Editing a minibinder against the bacterial protein Gp37

The surface of Gp37 covered by the binder consisted of several strands and the loops beside them, with hydrophobic and aromatic side chains lying among charged ones. The binder was a helical protein of 63 residues.

Target sequence: MIELLFALREYCLGAVRDLSLESKDRGELPAIKGYIGEIPGELETPRASDFPLLIFRLSGFEDPEDKPLSVLTARIIVGVYCQEESNDDKCSPGYHDLLNIMQRLRQALQRQKQMGGRWRRVGKIDGGPFDYQRYPYWFGDLIVQYDERQITEELSVEEEIDTYGSAYGNDQTDSWRYPADTPDRTDDERSAF

Starting binder sequence: PSFIAILNVMRAPSEERLAAAERLLREYQRAQRAEDYGHVTKPALDFYVSYLEDMVAELRAAQ

Predicted starting complex, target first:
Amino acid sequence: MIELLFALREYCLGAVRDLSLESKDRGELPAIKGYIGEIPGELETPRASDFPLLIFRLSGFEDPEDKPLSVLTARIIVGVYCQEESNDDKCSPGYHDLLNIMQRLRQALQRQKQMGGRWRRVGKIDGGPFDYQRYPYWFGDLIVQYDERQITEELSVEEEIDTYGSAYGNDQTDSWRYPADTPDRTDDERSAF
Amino acid sequence: PSFIAILNVMRAPSEERLAAAERLLREYQRAQRAEDYGHVTKPALDFYVSYLEDMVAELRAAQ
Repeated sequence: MIELLFALREYCLGAVRDLSLESKDRGELPAIKGYIGEIPGELETPRASDFPLLIFRLSGFEDPEDKPLSVLTARIIVGVYCQEESNDDKCSPGYHDLLNIMQRLRQALQRQKQMGGRWRRVGKIDGGPFDYQRYPYWFGDLIVQYDERQITEELSVEEEIDTYGSAYGNDQTDSWRYPADTPDRTDDERSAF
Repeated sequence: PSFIAILNVMRAPSEERLAAAERLLREYQRAQRAEDYGHVTKPALDFYVSYLEDMVAELRAAQ
């Protein structure tokens, strides 16, 4: 479960790393920050310097009583702090920045269905800005669901084979030649995780 | 006490939001008076109470 949130954080931060924002202090301002579960220091007040932020939470899971697939629901909260009021174009820079971040995340999640090594997005990406905003804070969220592979009746046997075999075929030294002609490689191993 | 709980009130349907905000404000004010901060600091709880007070005032004015 937590590995899904780590994978989502890495991917989403990468997707927004180069995003330009409309706030007047947006020049070389701090990069967008990603948190698992709560705002930094769950112990501290959110400061203007903690924004823009993403918060990755697990909203729930479904374990079908007789099916091999679990569905994990993740929530991505987007937060912007901006004291700038509406500009001459009648648009709050804070709201504009919130929507730009959310759109970039939505598009990135739509482009890549796989997340980490073992999750696949299912269903639609849901969410939006919150109906109530409390100036100078601007918030919204995205809701996404992922399939997690479930253990089959033979998975424990396959896990033992993985532990001893380590090599589901290859190691890094095989990249330049075809291993089918190699007599043997007793040091075969791979990332099983 | 949690800021996420406040965010959830902001996300709630508009017809439920004021009542949810008032209930959460009372809960955090009780915690504040009892010095029962849980896993957060006193400044954090003070901020949560202030945030909710402003929210409740704004929501009441909009009725």

All structures and outcomes here were computed, and no affinity was measured. Each variant was built on the best design so far, called the reference, and compared with it.

The first variant put tyrosine in place of Arg11 and histidine in place of Ala44. Arg11 had touched target Phe130 and formed a salt bridge with Asp141, near the like-charged Arg75; Ala44 had touched target Glu44. The result was far poorer predicted binding. His44 hydrogen-bonded to the Glu44 backbone, but Tyr11 could not keep the salt bridge, and binder Arg17, Glu58 and Leu59 lost target Tyr132. These losses probably outweighed the new bond.

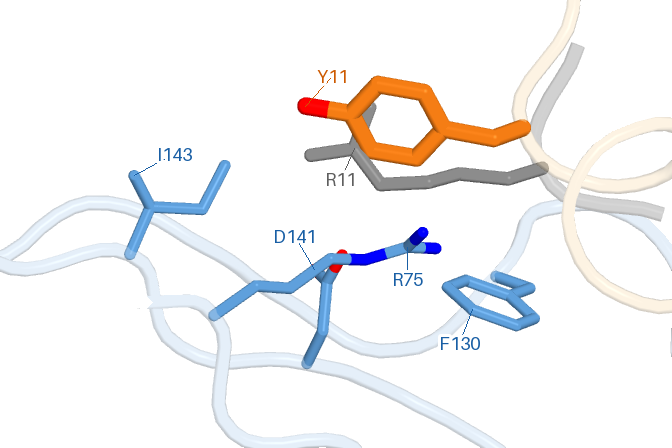
Tyrosine in place of Arg11 near target Arg75, Phe130 and Asp141, with the old side chain gray, the new one orange and the target blue. Here and below, any dashes link polar atoms that lie close in one sampled model; some don't hold up in repeat predictions, and the text doesn't count them.

Next came valine in place of Ile4, a first-helix residue resting against target Arg57. The edit was predicted to stabilize binding, and the variant became the reference. Val4 touched target Glu38, Ile55 and Ile77 as well as Arg57, and the backbones of binder Phe3 and Val4 hydrogen-bonded to Glu38. The smaller side chain may have let the helix settle closer.

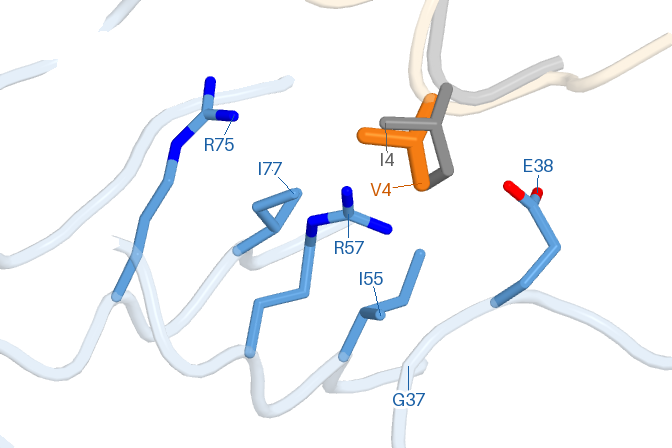
Valine in place of Ile4, with target Glu38, Ile55, Arg57 and Ile77.

Asparagine in place of Ser2 was combined with phenylalanine in place of Leu7. Ser2 had hydrogen-bonded to target Glu38, and Leu7 had lain against target Ile77, Phe130 and Phe139. Together, the edits appeared strongly to disfavor binding in the model. Phe7 additionally reached target Ile55, but binder residues 2 to 4 lost their hydrogen bonds to Glu38. Either the bulky ring or the loss of serine could have unsettled the start of the helix.

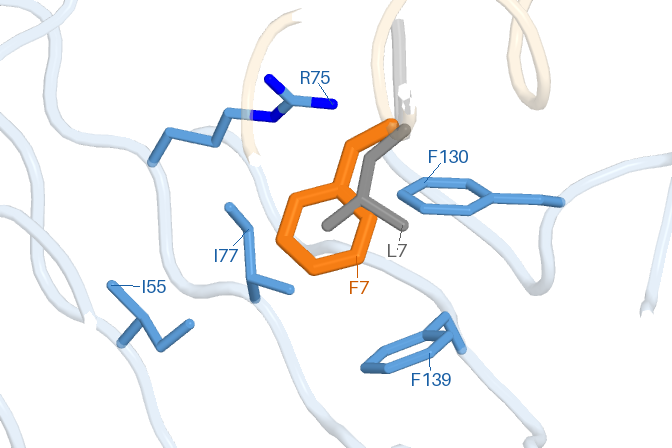
Phenylalanine in place of Leu7 among target Ile55, Ile77, Phe130 and Phe139, with the old binder laid onto the new pose.

Another variant had isoleucine in place of Leu7, on that hydrophobic patch, and phenylalanine in place of Tyr51, which had met target Arg134 and Tyr137 from the third helix. What followed was enhanced predicted binding, and both edits entered the reference. Each new residue kept its predecessor's partners, while binder Arg17 gained a salt bridge with target Asp131. A subtler improvement in fit was possible, but neither edit could be credited separately.

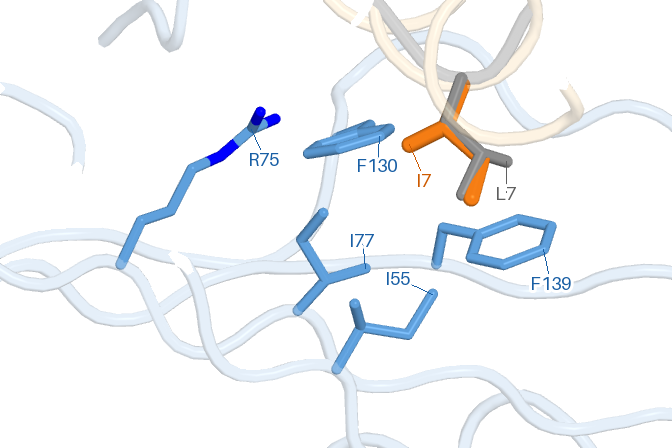
Isoleucine in place of Leu7 near target Ile77, Phe130 and Phe139, with the old binder laid onto the new pose.

Proline in place of Ala5, which had no steady target contact, was paired with leucine in place of Ile7, which touched target Ile77, Phe130 and Phe139. According to the prediction, this variant bound worse than the reference. Despite new backbone hydrogen bonds elsewhere, binder Leu7 and Met10 both lost Phe130. Leucine may have fitted less well, or proline, which lacks a backbone amide hydrogen, may have strained the helix.

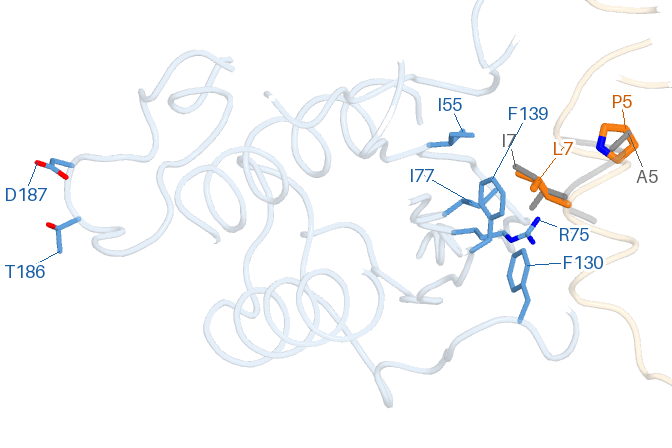
Leucine in place of Ile7 and proline in place of Ala5, with target Ile77, Phe130 and Phe139.

Isoleucine then returned in place of Val4, which touched target Glu38, Ile55 and Arg57, together with serine in place of Thr41, a loop residue grazing target Glu42 and Glu44. Predicted affinity held about steady, and the reference stood. Ile4 kept those neighbors, although hydrogen bonds from binder residues 2 to 4 to Glu38 disappeared. Valine's earlier advantage may have depended on its surroundings, or been offset here by the serine.

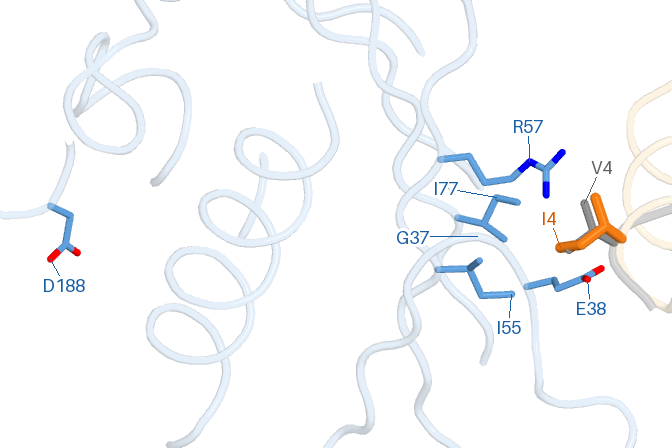
Isoleucine in place of Val4, with target Glu38, Ile55 and Arg57.

Serine in place of Thr41 was also tried with methionine in place of Ala44. Both old residues had only brushed the target loop around Glu44. Predicted binding improved, and this variant became the reference. Met44 reached target Ile39, Leu43 and Pro46, and Ser41 made a backbone hydrogen bond with target Gly41. The long, flexible methionine plausibly covered hydrophobic surface beyond alanine's reach, though it was not tested alone.

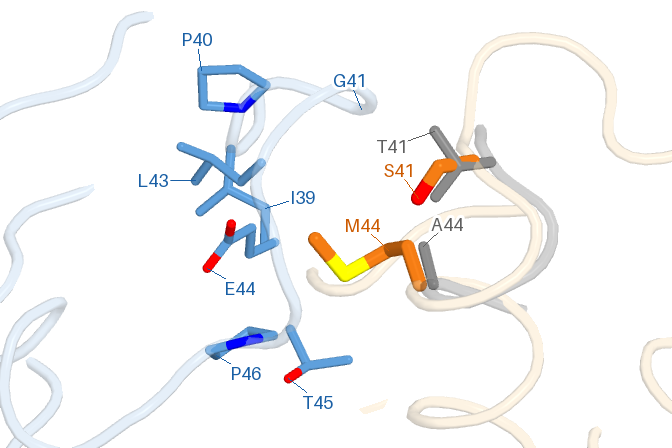
Methionine in place of Ala44 and serine in place of Thr41, beside target Ile39, Gly41, Leu43 and Pro46.

Threonine was put in place of His39, a loop residue with only a glancing contact to target Gly41. The computed verdict was neutral, and the edit was not kept. Thr39 was equally peripheral, and binder Ser41 picked up target Leu43 as Met44 lost it, suggesting little net change.

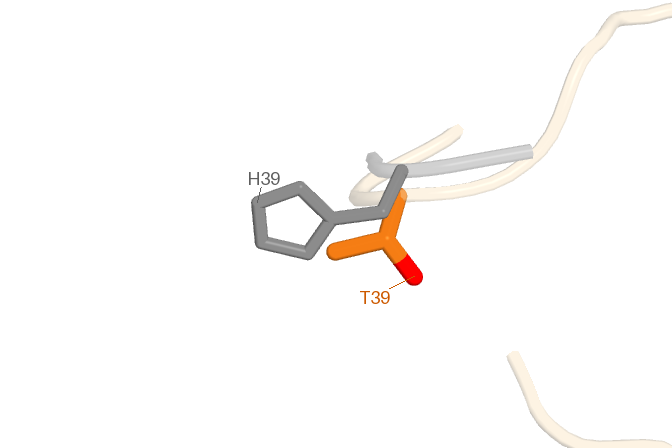
Threonine in place of His39, with no target residue close enough to be drawn.

Alanine was put in place of Phe51, whose ring lay against target Arg134 and Tyr137. Taken on its own, this edit appeared to disfavor binding in the prediction, and it was dropped. Ala51 scarcely reached Arg134, and binder Phe47 lost Tyr137. The ring therefore seemed both to cover the target and to support its neighbor.

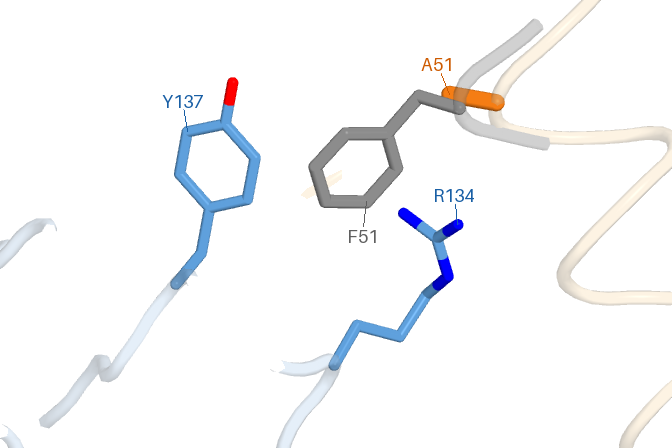
Alanine in place of Phe51, with target Arg134 and Tyr137.

The binder was next given leucine in place of Arg17 and valine in place of Phe47. Arg17 had formed a salt bridge with target Asp131 and touched Tyr132; Phe47 had covered target Thr45, Pro46 and Tyr137. Predicted binding was impaired. Leu17 kept Tyr132 without the salt bridge, and Val47 merely grazed Thr45. Lost charge, lost bulk or both could have been responsible.

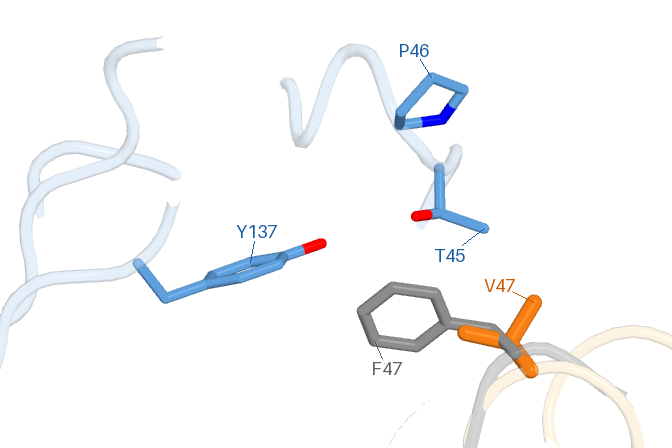
Valine in place of Phe47, with target Thr45, Pro46 and Tyr137.

Methionine in place of Ile7, on the target's Ile77, Phe130 and Phe139 patch, accompanied asparagine in place of Arg17, the partner of target Asp131 and Tyr132. This variant was predicted to bind far worse than the reference. Met7 traded Phe130 for target Ile55, while Asn17 lost the salt bridge and hardly met Tyr132. Weakening neighboring parts of the interface together may have compounded the cost.

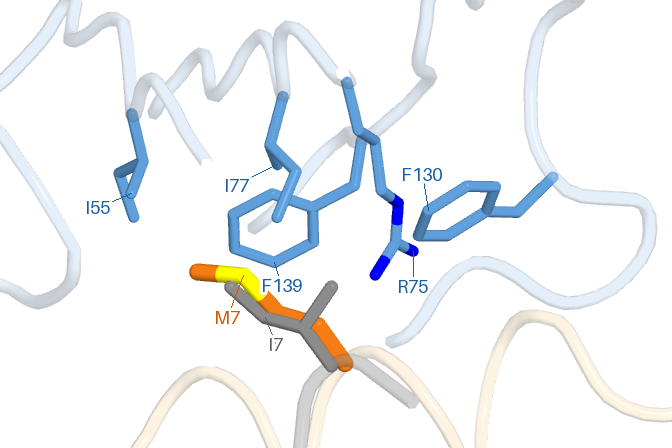
Methionine in place of Ile7, with target Ile55, Ile77, Phe130 and Phe139.

Asparagine in place of Met10 came with threonine in place of Phe51. Met10 had spanned target Phe130, Tyr132, Gln133, Arg134 and Phe139, and Phe51 had touched Arg134 and Tyr137. Predicted affinity declined sharply. Asn10 kept only Phe130 and Tyr132, Thr51 just brushed Arg134, and binder Arg17 lost its salt bridge. Short polar side chains were probably poor substitutes on this aromatic surface.

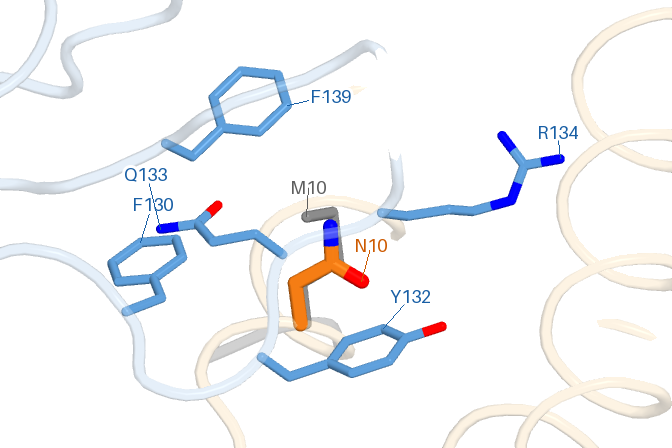
Asparagine in place of Met10, with target Phe130, Tyr132, Gln133, Arg134 and Phe139.

Isoleucine in place of Met44 was paired with tyrosine in place of Phe47. Met44 had touched target Ile39, Leu43 and Pro46, and Phe47 had touched target Thr45, Pro46 and Tyr137. The outcome was poorer predicted binding. Tyr47 hydrogen-bonded to Tyr137 and reached target Arg47, but Ile44 kept only Leu43, and Ser41 lost its backbone bond. The added hydrogen bond apparently did not repay the looser hold on the target loop.

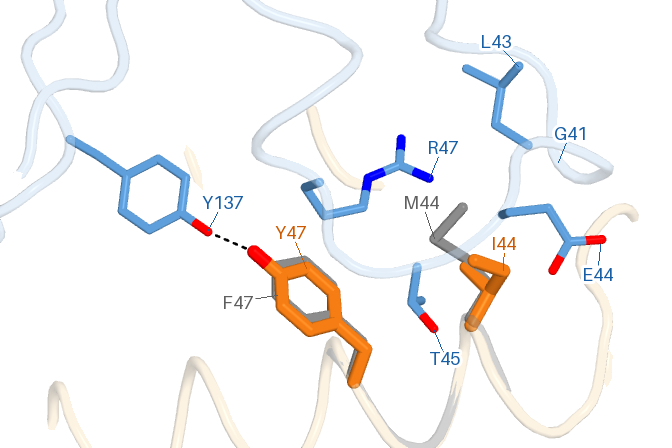
Isoleucine in place of Met44 and tyrosine in place of Phe47 near target Leu43, Thr45, Arg47 and Tyr137, with the old binder laid onto the new pose.

Tyrosine in place of Arg11 was combined with isoleucine in place of Arg17. These arginines had formed salt bridges with target Asp141 and Asp131, respectively. The pair was predicted to destabilize binding. Tyr11 still touched target Phe130 and Ile17 still touched Tyr132, suggesting that nonpolar contact could not replace the charge pairing.

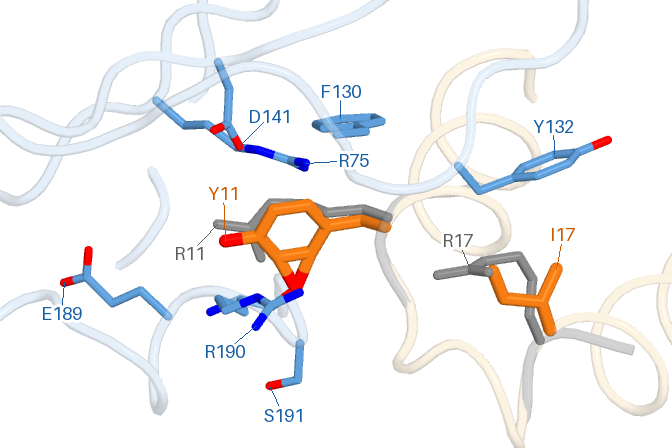
Tyrosine in place of Arg11 and isoleucine in place of Arg17, with target Phe130, Tyr132 and Asp141.

Glutamine in place of Phe51, beside target Arg134 and Tyr137, was tried with tryptophan in place of Glu58, which had hydrogen-bonded to target Tyr132. Together they appeared to disfavor binding in the model. Gln51 hydrogen-bonded to Arg134 but left Tyr137, and Trp58 touched Tyr132 without the former hydrogen bond. As with alanine and threonine, the missing ring at position 51 was a likely contributor.

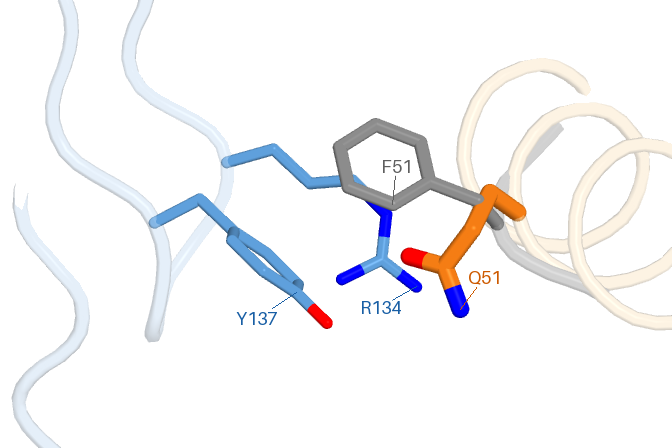
Glutamine in place of Phe51, with target Arg134 and Tyr137.

The best design overall thus carried Val4, Ile7, Ser41, Met44 and Phe51. It had a confidently modelled interface and was predicted to bind far better than the starting design.

Final binder sequence: PSFVAIINVMRAPSEERLAAAERLLREYQRAQRAEDYGHVSKPMLDFYVSFLEDMVAELRAAQ

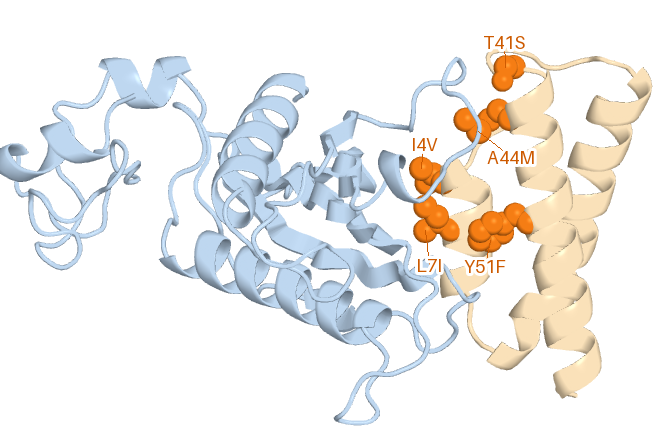
The final complex, with the target pale blue, the binder pale orange and side chains differing from the start as orange spheres.

Against this target, the predictions favored a first helix with compact, branched side chains at positions 4 and 7 and methionine at 10, covering target Ile55, Ile77, Phe130 and Phe139, with its start hydrogen-bonded to Glu38. They favored arginines at binder positions 11 and 17, opposite target Asp141 and Asp131, and glutamate at 58 beside Tyr132. On the third helix, they favored methionine at 44 against the target loop and phenylalanines at 47 and 51 around Tyr137, with serine at 41 in the preceding binder loop.

The predictions argued against shrinking those rings, removing either arginine, placing a short polar residue at 10, or using phenylalanine or methionine at 7. Most of these preferences rested on paired edits, so they were less certain for any single position than the computed cost of putting alanine in place of Phe51.